# Mutating a nanobody against a DUF4180 protein

The surface this nanobody covers is a mostly helical patch on a DUF4180 domain-containing protein from Paenibacillaceae. All structures and outcomes here are model predictions, untested by experiment.

Target sequence: MKYEFIEKDGVEYVAFLQGERELRTEQDASDLIGACFERGISRLLLHADALSEDFFRLRTGLAGAVMQKLVNYRIRTAVVVPEDRLVLGKAKEMLAELKFGNAFRSFSNEHEAAQWLARDGG

Starting nanobody: QVQLQESGGGLVQPGGSLRLSCAASGFTPSGNGIRWYRQAPGEEREFVAFIIADLGYINYADSVKGRFTISRDNGKNTLYLQMNSLKPEDTAVYFCVAQDLNPIFSWGQGTQVTVSS

Co-folded model of the target and the binder:
Amino acid sequence: MKYEFIEKDGVEYVAFLQGERELRTEQDASDLIGACFERGISRLLLHADALSEDFFRLRTGLAGAVMQKLVNYRIRTAVVVPEDRLVLGKAKEMLAELKFGNAFRSFSNEHEAAQWLARDGG
Amino acid sequence: QVQLQESGGGLVQPGGSLRLSCAASGFTPSGNGIRWYRQAPGEEREFVAFIIADLGYINYADSVKGRFTISRDNGKNTLYLQMNSLKPEDTAVYFCVAQDLNPIFSWGQGTQVTVSS
Repeated sequence: MKYEFIEKDGVEYVAFLQGERELRTEQDASDLIGACFERGISRLLLHADALSEDFFRLRTGLAGAVMQKLVNYRIRTAVVVPEDRLVLGKAKEMLAELKFGNAFRSFSNEHEAAQWLARDGG
Repeated sequence: QVQLQESGGGLVQPGGSLRLSCAASGFTPSGNGIRWYRQAPGEEREFVAFIIADLGYINYADSVKGRFTISRDNGKNTLYLQMNSLKPEDTAVYFCVAQDLNPIFSWGQGTQVTVSS
């Protein structure tokens, strides 16, 4: 699983962007959590194009399980769902229904996501 | 109080094996990050291995992959570092460290491993 370590405006976060592999399972989320812990980084950016279709299917329960696990490990997560990706239209509505307060938020672009991750140090 | 104690170091010939132990008290290590470092005389500390047992997450330094294996005992607060095919370059003091997203909250005192013909 491929992720990057980004420092921007004095804030570090782990970024999971479109690459060779998608997040498909709860174990994949555990790998991202491990990467965060290993580097002492509590901020995660997930790009929707790196998330499997199962993540966005309510019946799988994958998104809820992933987000609950991230919250349990104190990882503050931003999900980027680009405006030009109507295939993920239900994803934005589903993500808006996940009530994790300051632990989770979705954005239309990486810049806004990074700004939110830098704010409220969570 | 949180404490870590390493043990199992010693003198071994090249190609030999040792098993180091990292015994934790005052906390449950399986939900925390546990990291092994090593430090040779006059050198900076070098990452060896990292585990979060409850997540099934393990990472090894390239220099030890395939030779070193990290594990834990059943139901006890002890982690092991099995070191096989040891080389003179593995000679160092080995430390285990507990951490989570906060700063490192416990260091062991270290155990000496010497690989010499």

Numbering runs sequentially along each chain, not by an antibody scheme. The patch includes the target's Gln27, Ser30, Asp31, Ile33, Gly34, Phe37, Glu38 and Tyr73 in helices, and Arg74 in a loop. The binder meets it with its loops CDR1, CDR2 and CDR3. Each design adds one mutation to the best design so far and is compared with it.

## 1. P103R

Consider P103R, which replaces a CDR3 proline that has no steady contact with the target. Predicted affinity is neither raised nor lowered. The arginine finds no lasting partner either, which probably explains the tolerance, although binder Tyr57 gains packing on target Glu38. The starting design stays.

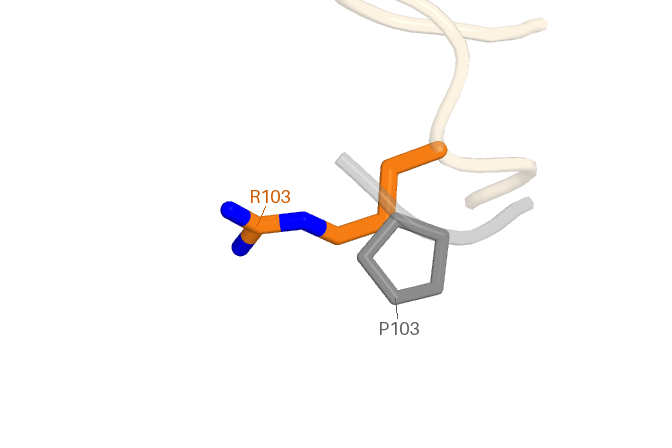
P103R, with no target residue close enough to draw; close-ups show the old side chain in gray, the new in orange and target residues in blue. The close-ups each come from a single predicted structure, whose polar contacts are dashed; the text goes by what most predictions agree on, which may be fewer bonds.

## 2. D100V

D100V changes CDR3 Asp100, which packs on target Phe37. The prediction is parity, so the mutation is not kept. Valine makes no steady contact, and binder Leu101 loses target Phe37 and Ser42. However, binder Arg35 and Gln99 gain contacts with Phe37, and binder Tyr57 with target Glu38, so the changes may cancel.

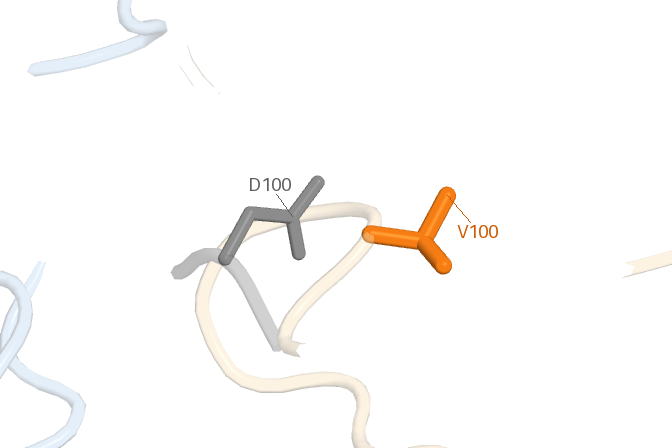
D100V, with no target residue near enough to show.

## 3. Q99F

Gln99 in CDR3 hydrogen-bonds to the backbone of target Phe37. Carrying Q99F, the modelled complex appears far less stable. No reliable binding arrangement emerges, so the cause is an inference: phenylalanine adds bulk and cannot make the amide's hydrogen bond.

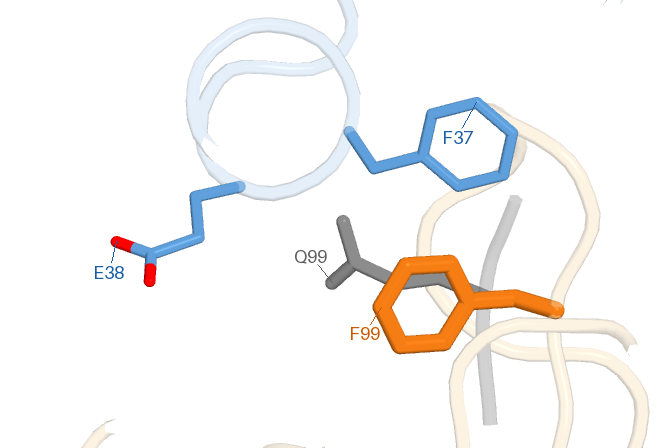
Q99F beside target Phe37 and Glu38.

## 4. I52S

Ile52 in CDR2 packs on target Phe37. After I52S, the binder is predicted to bind much more loosely, and its placement becomes uncertain. A small, polar serine probably cannot supply the hydrophobic surface that the aromatic ring rests against.

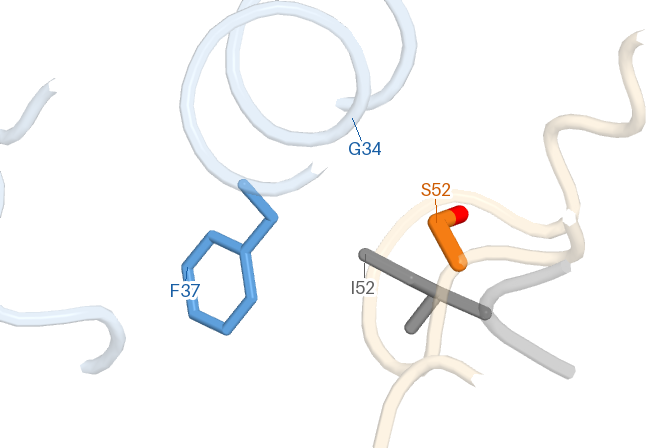
I52S, laid onto the earlier pose, with target Gly34 and Phe37.

## 5. L55Y

Leu55 in CDR2 packs on target Ser30, Ile33 and Tyr73, while its backbone hydrogen-bonds to target Gln27. Where L55Y is made, predicted affinity drops sharply. The model cannot settle on a pose, but a long, rigid ring may fit poorly in a space that suits leucine.

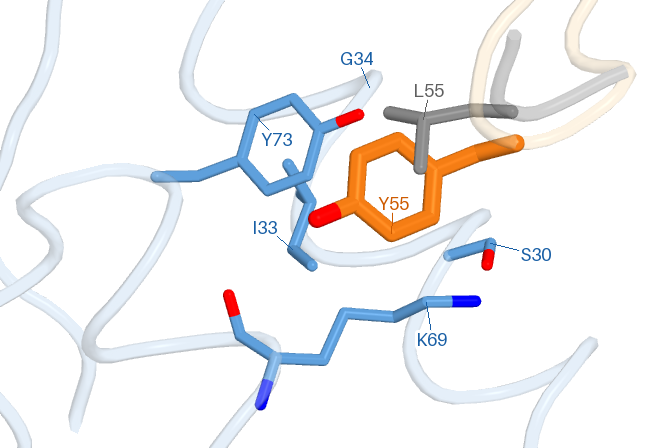
L55Y, laid onto the earlier pose, among target Ser30, Ile33 and Tyr73.

## 6. L101T

Consider L101T in CDR3, where leucine packs on target Phe37, Ser42 and Arg74. Computed affinity is lowered. Threonine only grazes Arg74, and is probably too short and polar to replace leucine's packing.

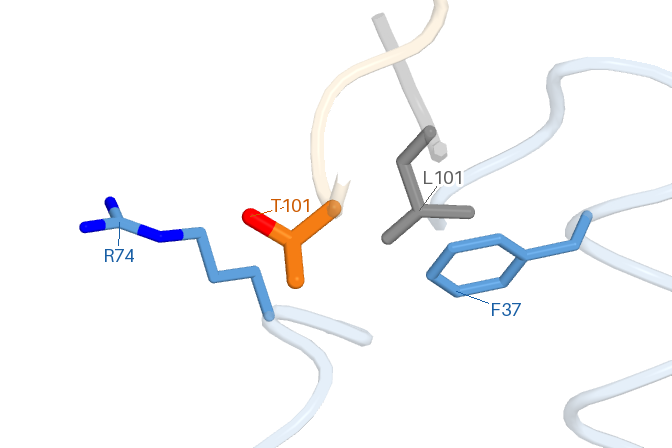
L101T with target Phe37 and Arg74.

## 7. Q99W

Q99W puts tryptophan in place of the glutamine that hydrogen-bonds to the target's Phe37 backbone. The result is a predicted affinity loss, though a smaller one than with phenylalanine. Again the pose is unreliable. Both results suggest that a bulky ring substitutes poorly for a slender amide.

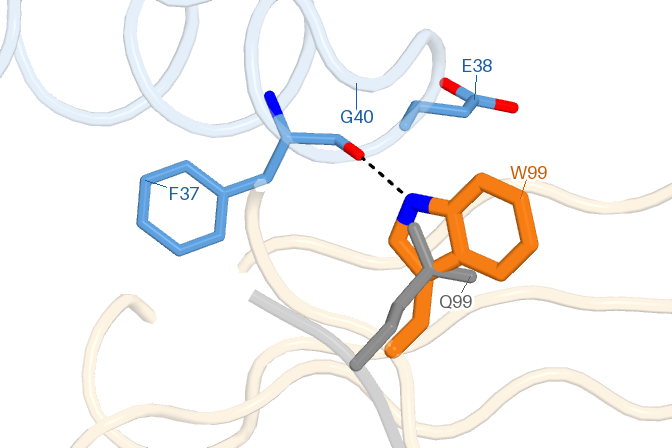
Q99W near target Phe37, Glu38 and Gly40.

## 8. L55Q

L55Q gives a polar side chain to the position that packs on target Ser30, Ile33 and Tyr73. The modelled complex appears far less stable, with no trustworthy geometry. Taken with tyrosine, this suggests that the spot needs both leucine's compact shape and its nonpolar character.

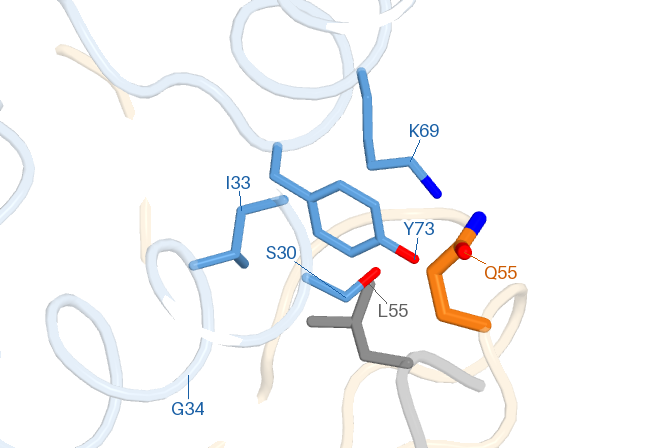
L55Q among target Ser30, Ile33 and Tyr73.

## 9. Y57L

Tyr57 in CDR2 packs on target Asp31 and Gly34 and hydrogen-bonds to target Glu38. After Y57L, binding is expected to be much weaker, and the binder's position is in doubt. Glycine leaves a helix surface open for a flat ring to lie on, and leucine offers neither that ring nor a hydroxyl.

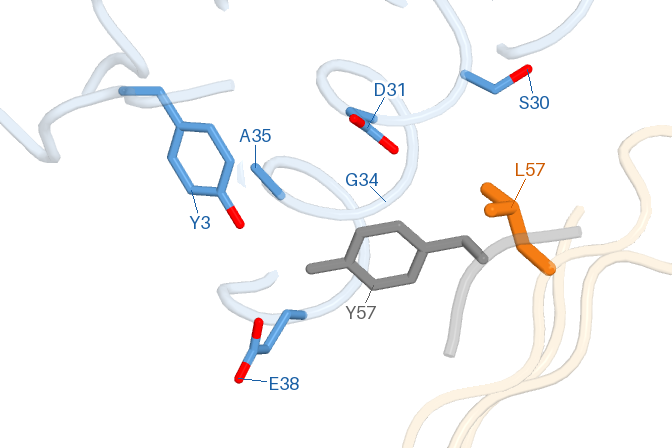
Y57L with target Asp31, Gly34 and Glu38.

## 10. R35L

Arg35 in CDR1 packs on target Glu38 and hydrogen-bonds to its backbone. With R35L, predicted affinity slips. No dependable pose is found, but leucine presumably forfeits the hydrogen bond, along with a positive charge near an acidic residue.

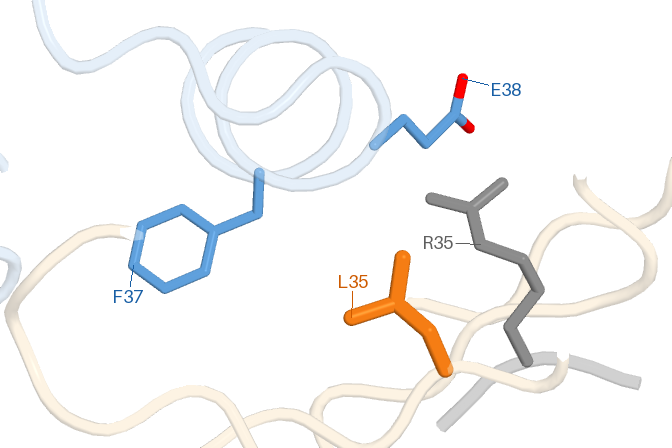
R35L beside target Phe37 and Glu38.

## 11. Y57D

Consider Y57D, which replaces the tyrosine spanning target Asp31, Gly34 and Glu38. Predicted affinity is greatly lowered, and the docking is uncertain. Like leucine, aspartate lacks the ring and hydroxyl, and its charge may also repel the two acidic target residues.

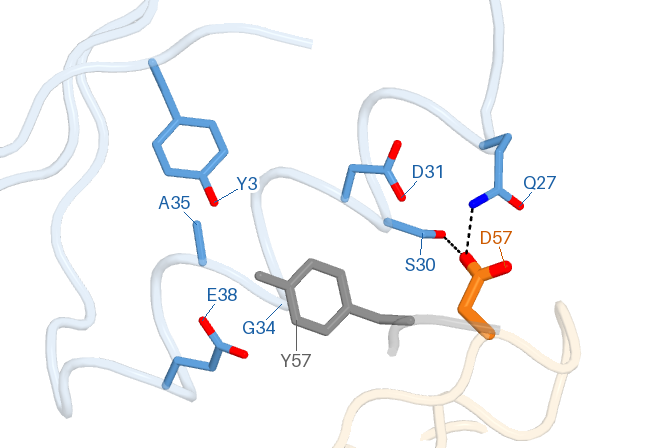
Y57D with target Asp31, Gly34 and Glu38.

## 12. N102T

N102T changes a CDR3 asparagine with no steady target contact. The prediction is an affinity gain, making this the best design so far.

Threonine itself only brushes target Arg74. Elsewhere, binder Tyr57 gains packing on target Ala35 and Glu38, and binder Gln99 on target Phe37, while binder Leu101 loses target Ser42. The branched side chain may steady the loop, but some of these shifts also occur in designs with no predicted gain, so the explanation is tentative. The designs that follow carry N102T.

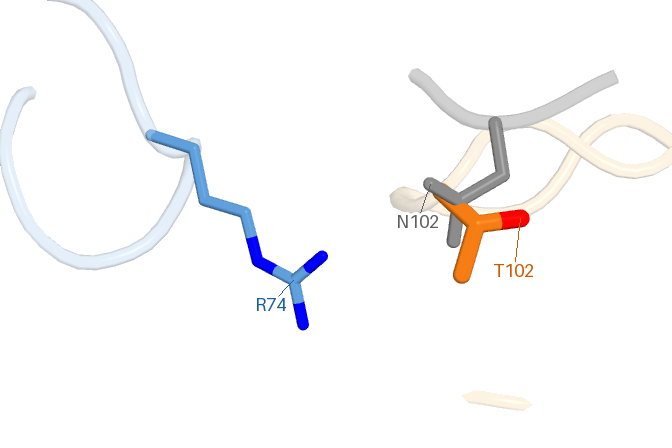
N102T near target Arg74.

## 13. D100E

In the best design so far, binder Asp100 makes only faint contact with target Phe37. Carrying D100E, the modelled complex appears less stable. Glutamate keeps the same charge and the same faint contact, so the contacts do not explain the loss.

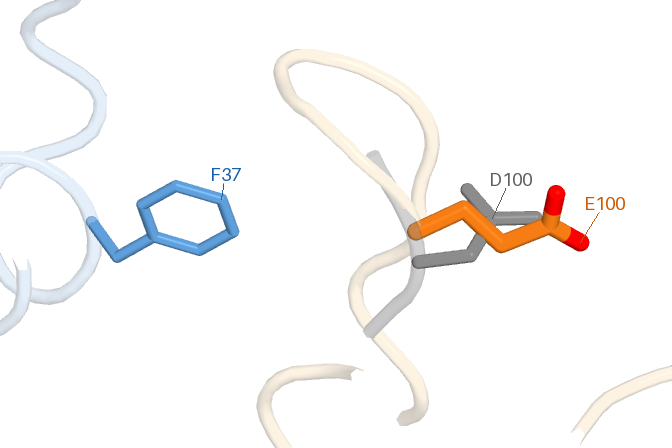
D100E beside target Phe37.

## 14. R35I

R35I replaces the arginine that hydrogen-bonds to the target's Glu38 backbone. The binder is predicted to bind far more loosely, with no convincing placement. Isoleucine, like leucine, lacks arginine's reach and hydrogen-bond donors, which probably underlies both losses.

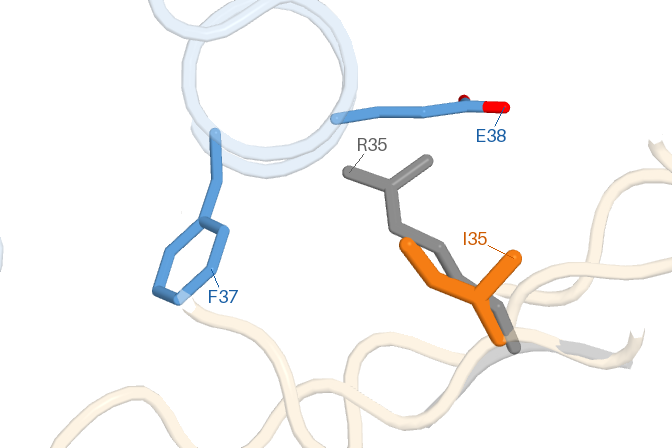
R35I, laid onto the earlier pose, with target Phe37 and Glu38.

## 15. G31I

Binder Gly31 in CDR1 lightly touches target Phe37 and Tyr73. Where G31I is made, computed affinity falls. Isoleucine makes no steady contact, although neighboring Asn32 now packs on target Tyr73. The loop may need glycine's backbone freedom to sit well.

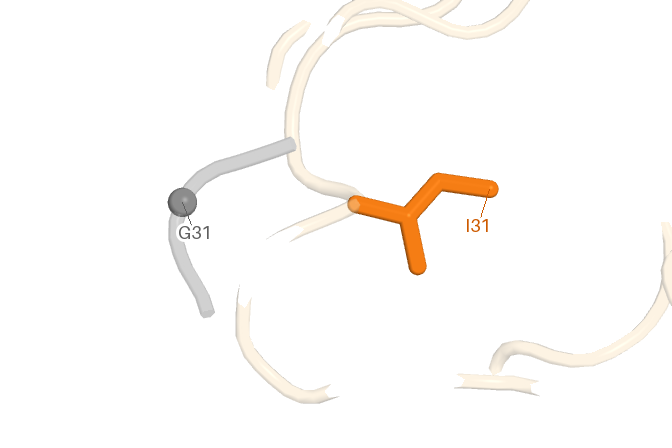
G31I, with no target residue close enough to draw.

## 16. D100G

Consider D100G, which removes the side chain of the aspartate that skims target Phe37. Predicted affinity is greatly lowered. Glycine grazes target Phe37 and Gly40, and binder Leu101 regains target Ser42. But three packing contacts disappear: binder Tyr57, Gln99 and Leu101 lose target Ala35, Phe37 and Tyr73, respectively. Since valine is tolerated here in the starting design, this position may matter more for loop shape than for direct contact.

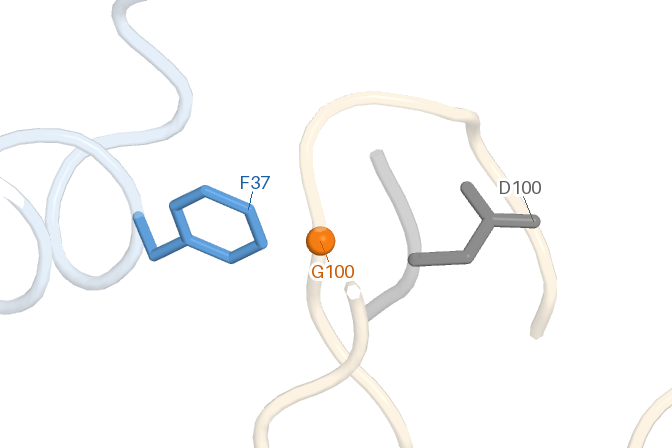
D100G beside target Phe37.

## 17. D54E

D54E lengthens a CDR2 aspartate that only just reaches target Tyr73. The result is a predicted affinity gain, and the mutation is kept. Glutamate hydrogen-bonds to Tyr73, probably because its extra methylene brings the carboxylate within range. The gain comes even though binder Leu101 loses its packing on target Arg74.

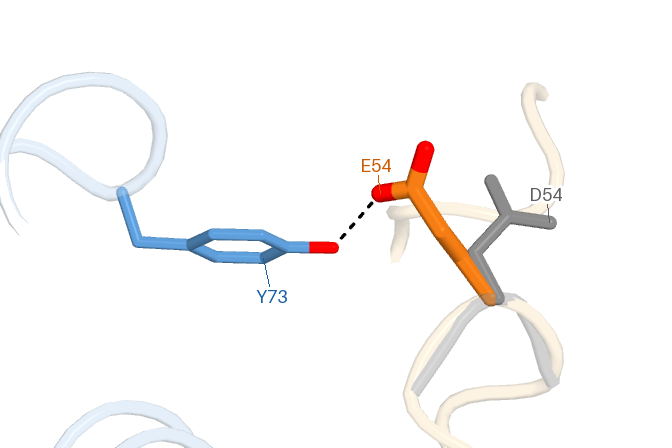
D54E with target Tyr73.

## What this target wants from a binder

The best design overall carries D54E and N102T. It is predicted to bind far better than the start, although its modelled interface is only moderately confident.

Final nanobody: QVQLQESGGGLVQPGGSLRLSCAASGFTPSGNGIRWYRQAPGEEREFVAFIIAELGYINYADSVKGRFTISRDNGKNTLYLQMNSLKPEDTAVYFCVAQDLTPIFSWGQGTQVTVSS

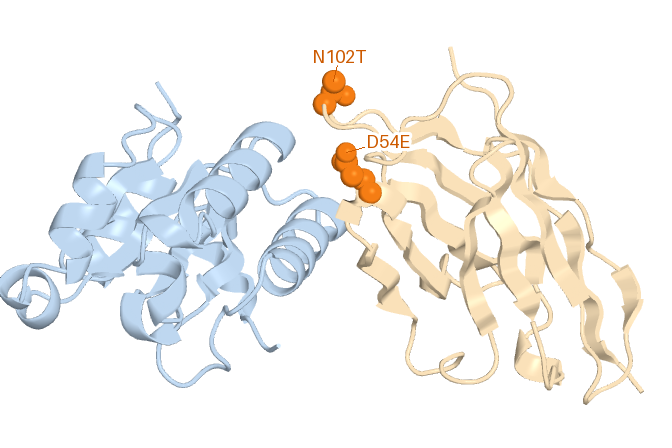
The final complex, with the target in pale blue, the binder in pale orange and the mutated side chains as orange spheres.

The predictions favor hydrophobic cover for target Phe37, supplied by binder Ile52, Leu101 and the untested Phe50. They favor a compact, nonpolar Leu55 against target Ser30, Ile33 and Tyr73, and Tyr57 lying across target Gly34 while hydrogen-bonding to Glu38, a residue that the untested binder Asn59 also engages. Binder Arg35 and Gln99 provide long polar side chains that reach the target's backbone. At the edges, the predictions prefer glutamate at binder position 54, to reach target Tyr73, and threonine at 102.

In the binder, they argue against small polar residues at 52 and 101, tyrosine or glutamine at 55, losing the tyrosine at 57, aliphatic residues at 35 and aromatic rings at 99. Even lightly contacting positions need care: isoleucine at 31 and glycine or glutamate at 100 all reduce predicted affinity.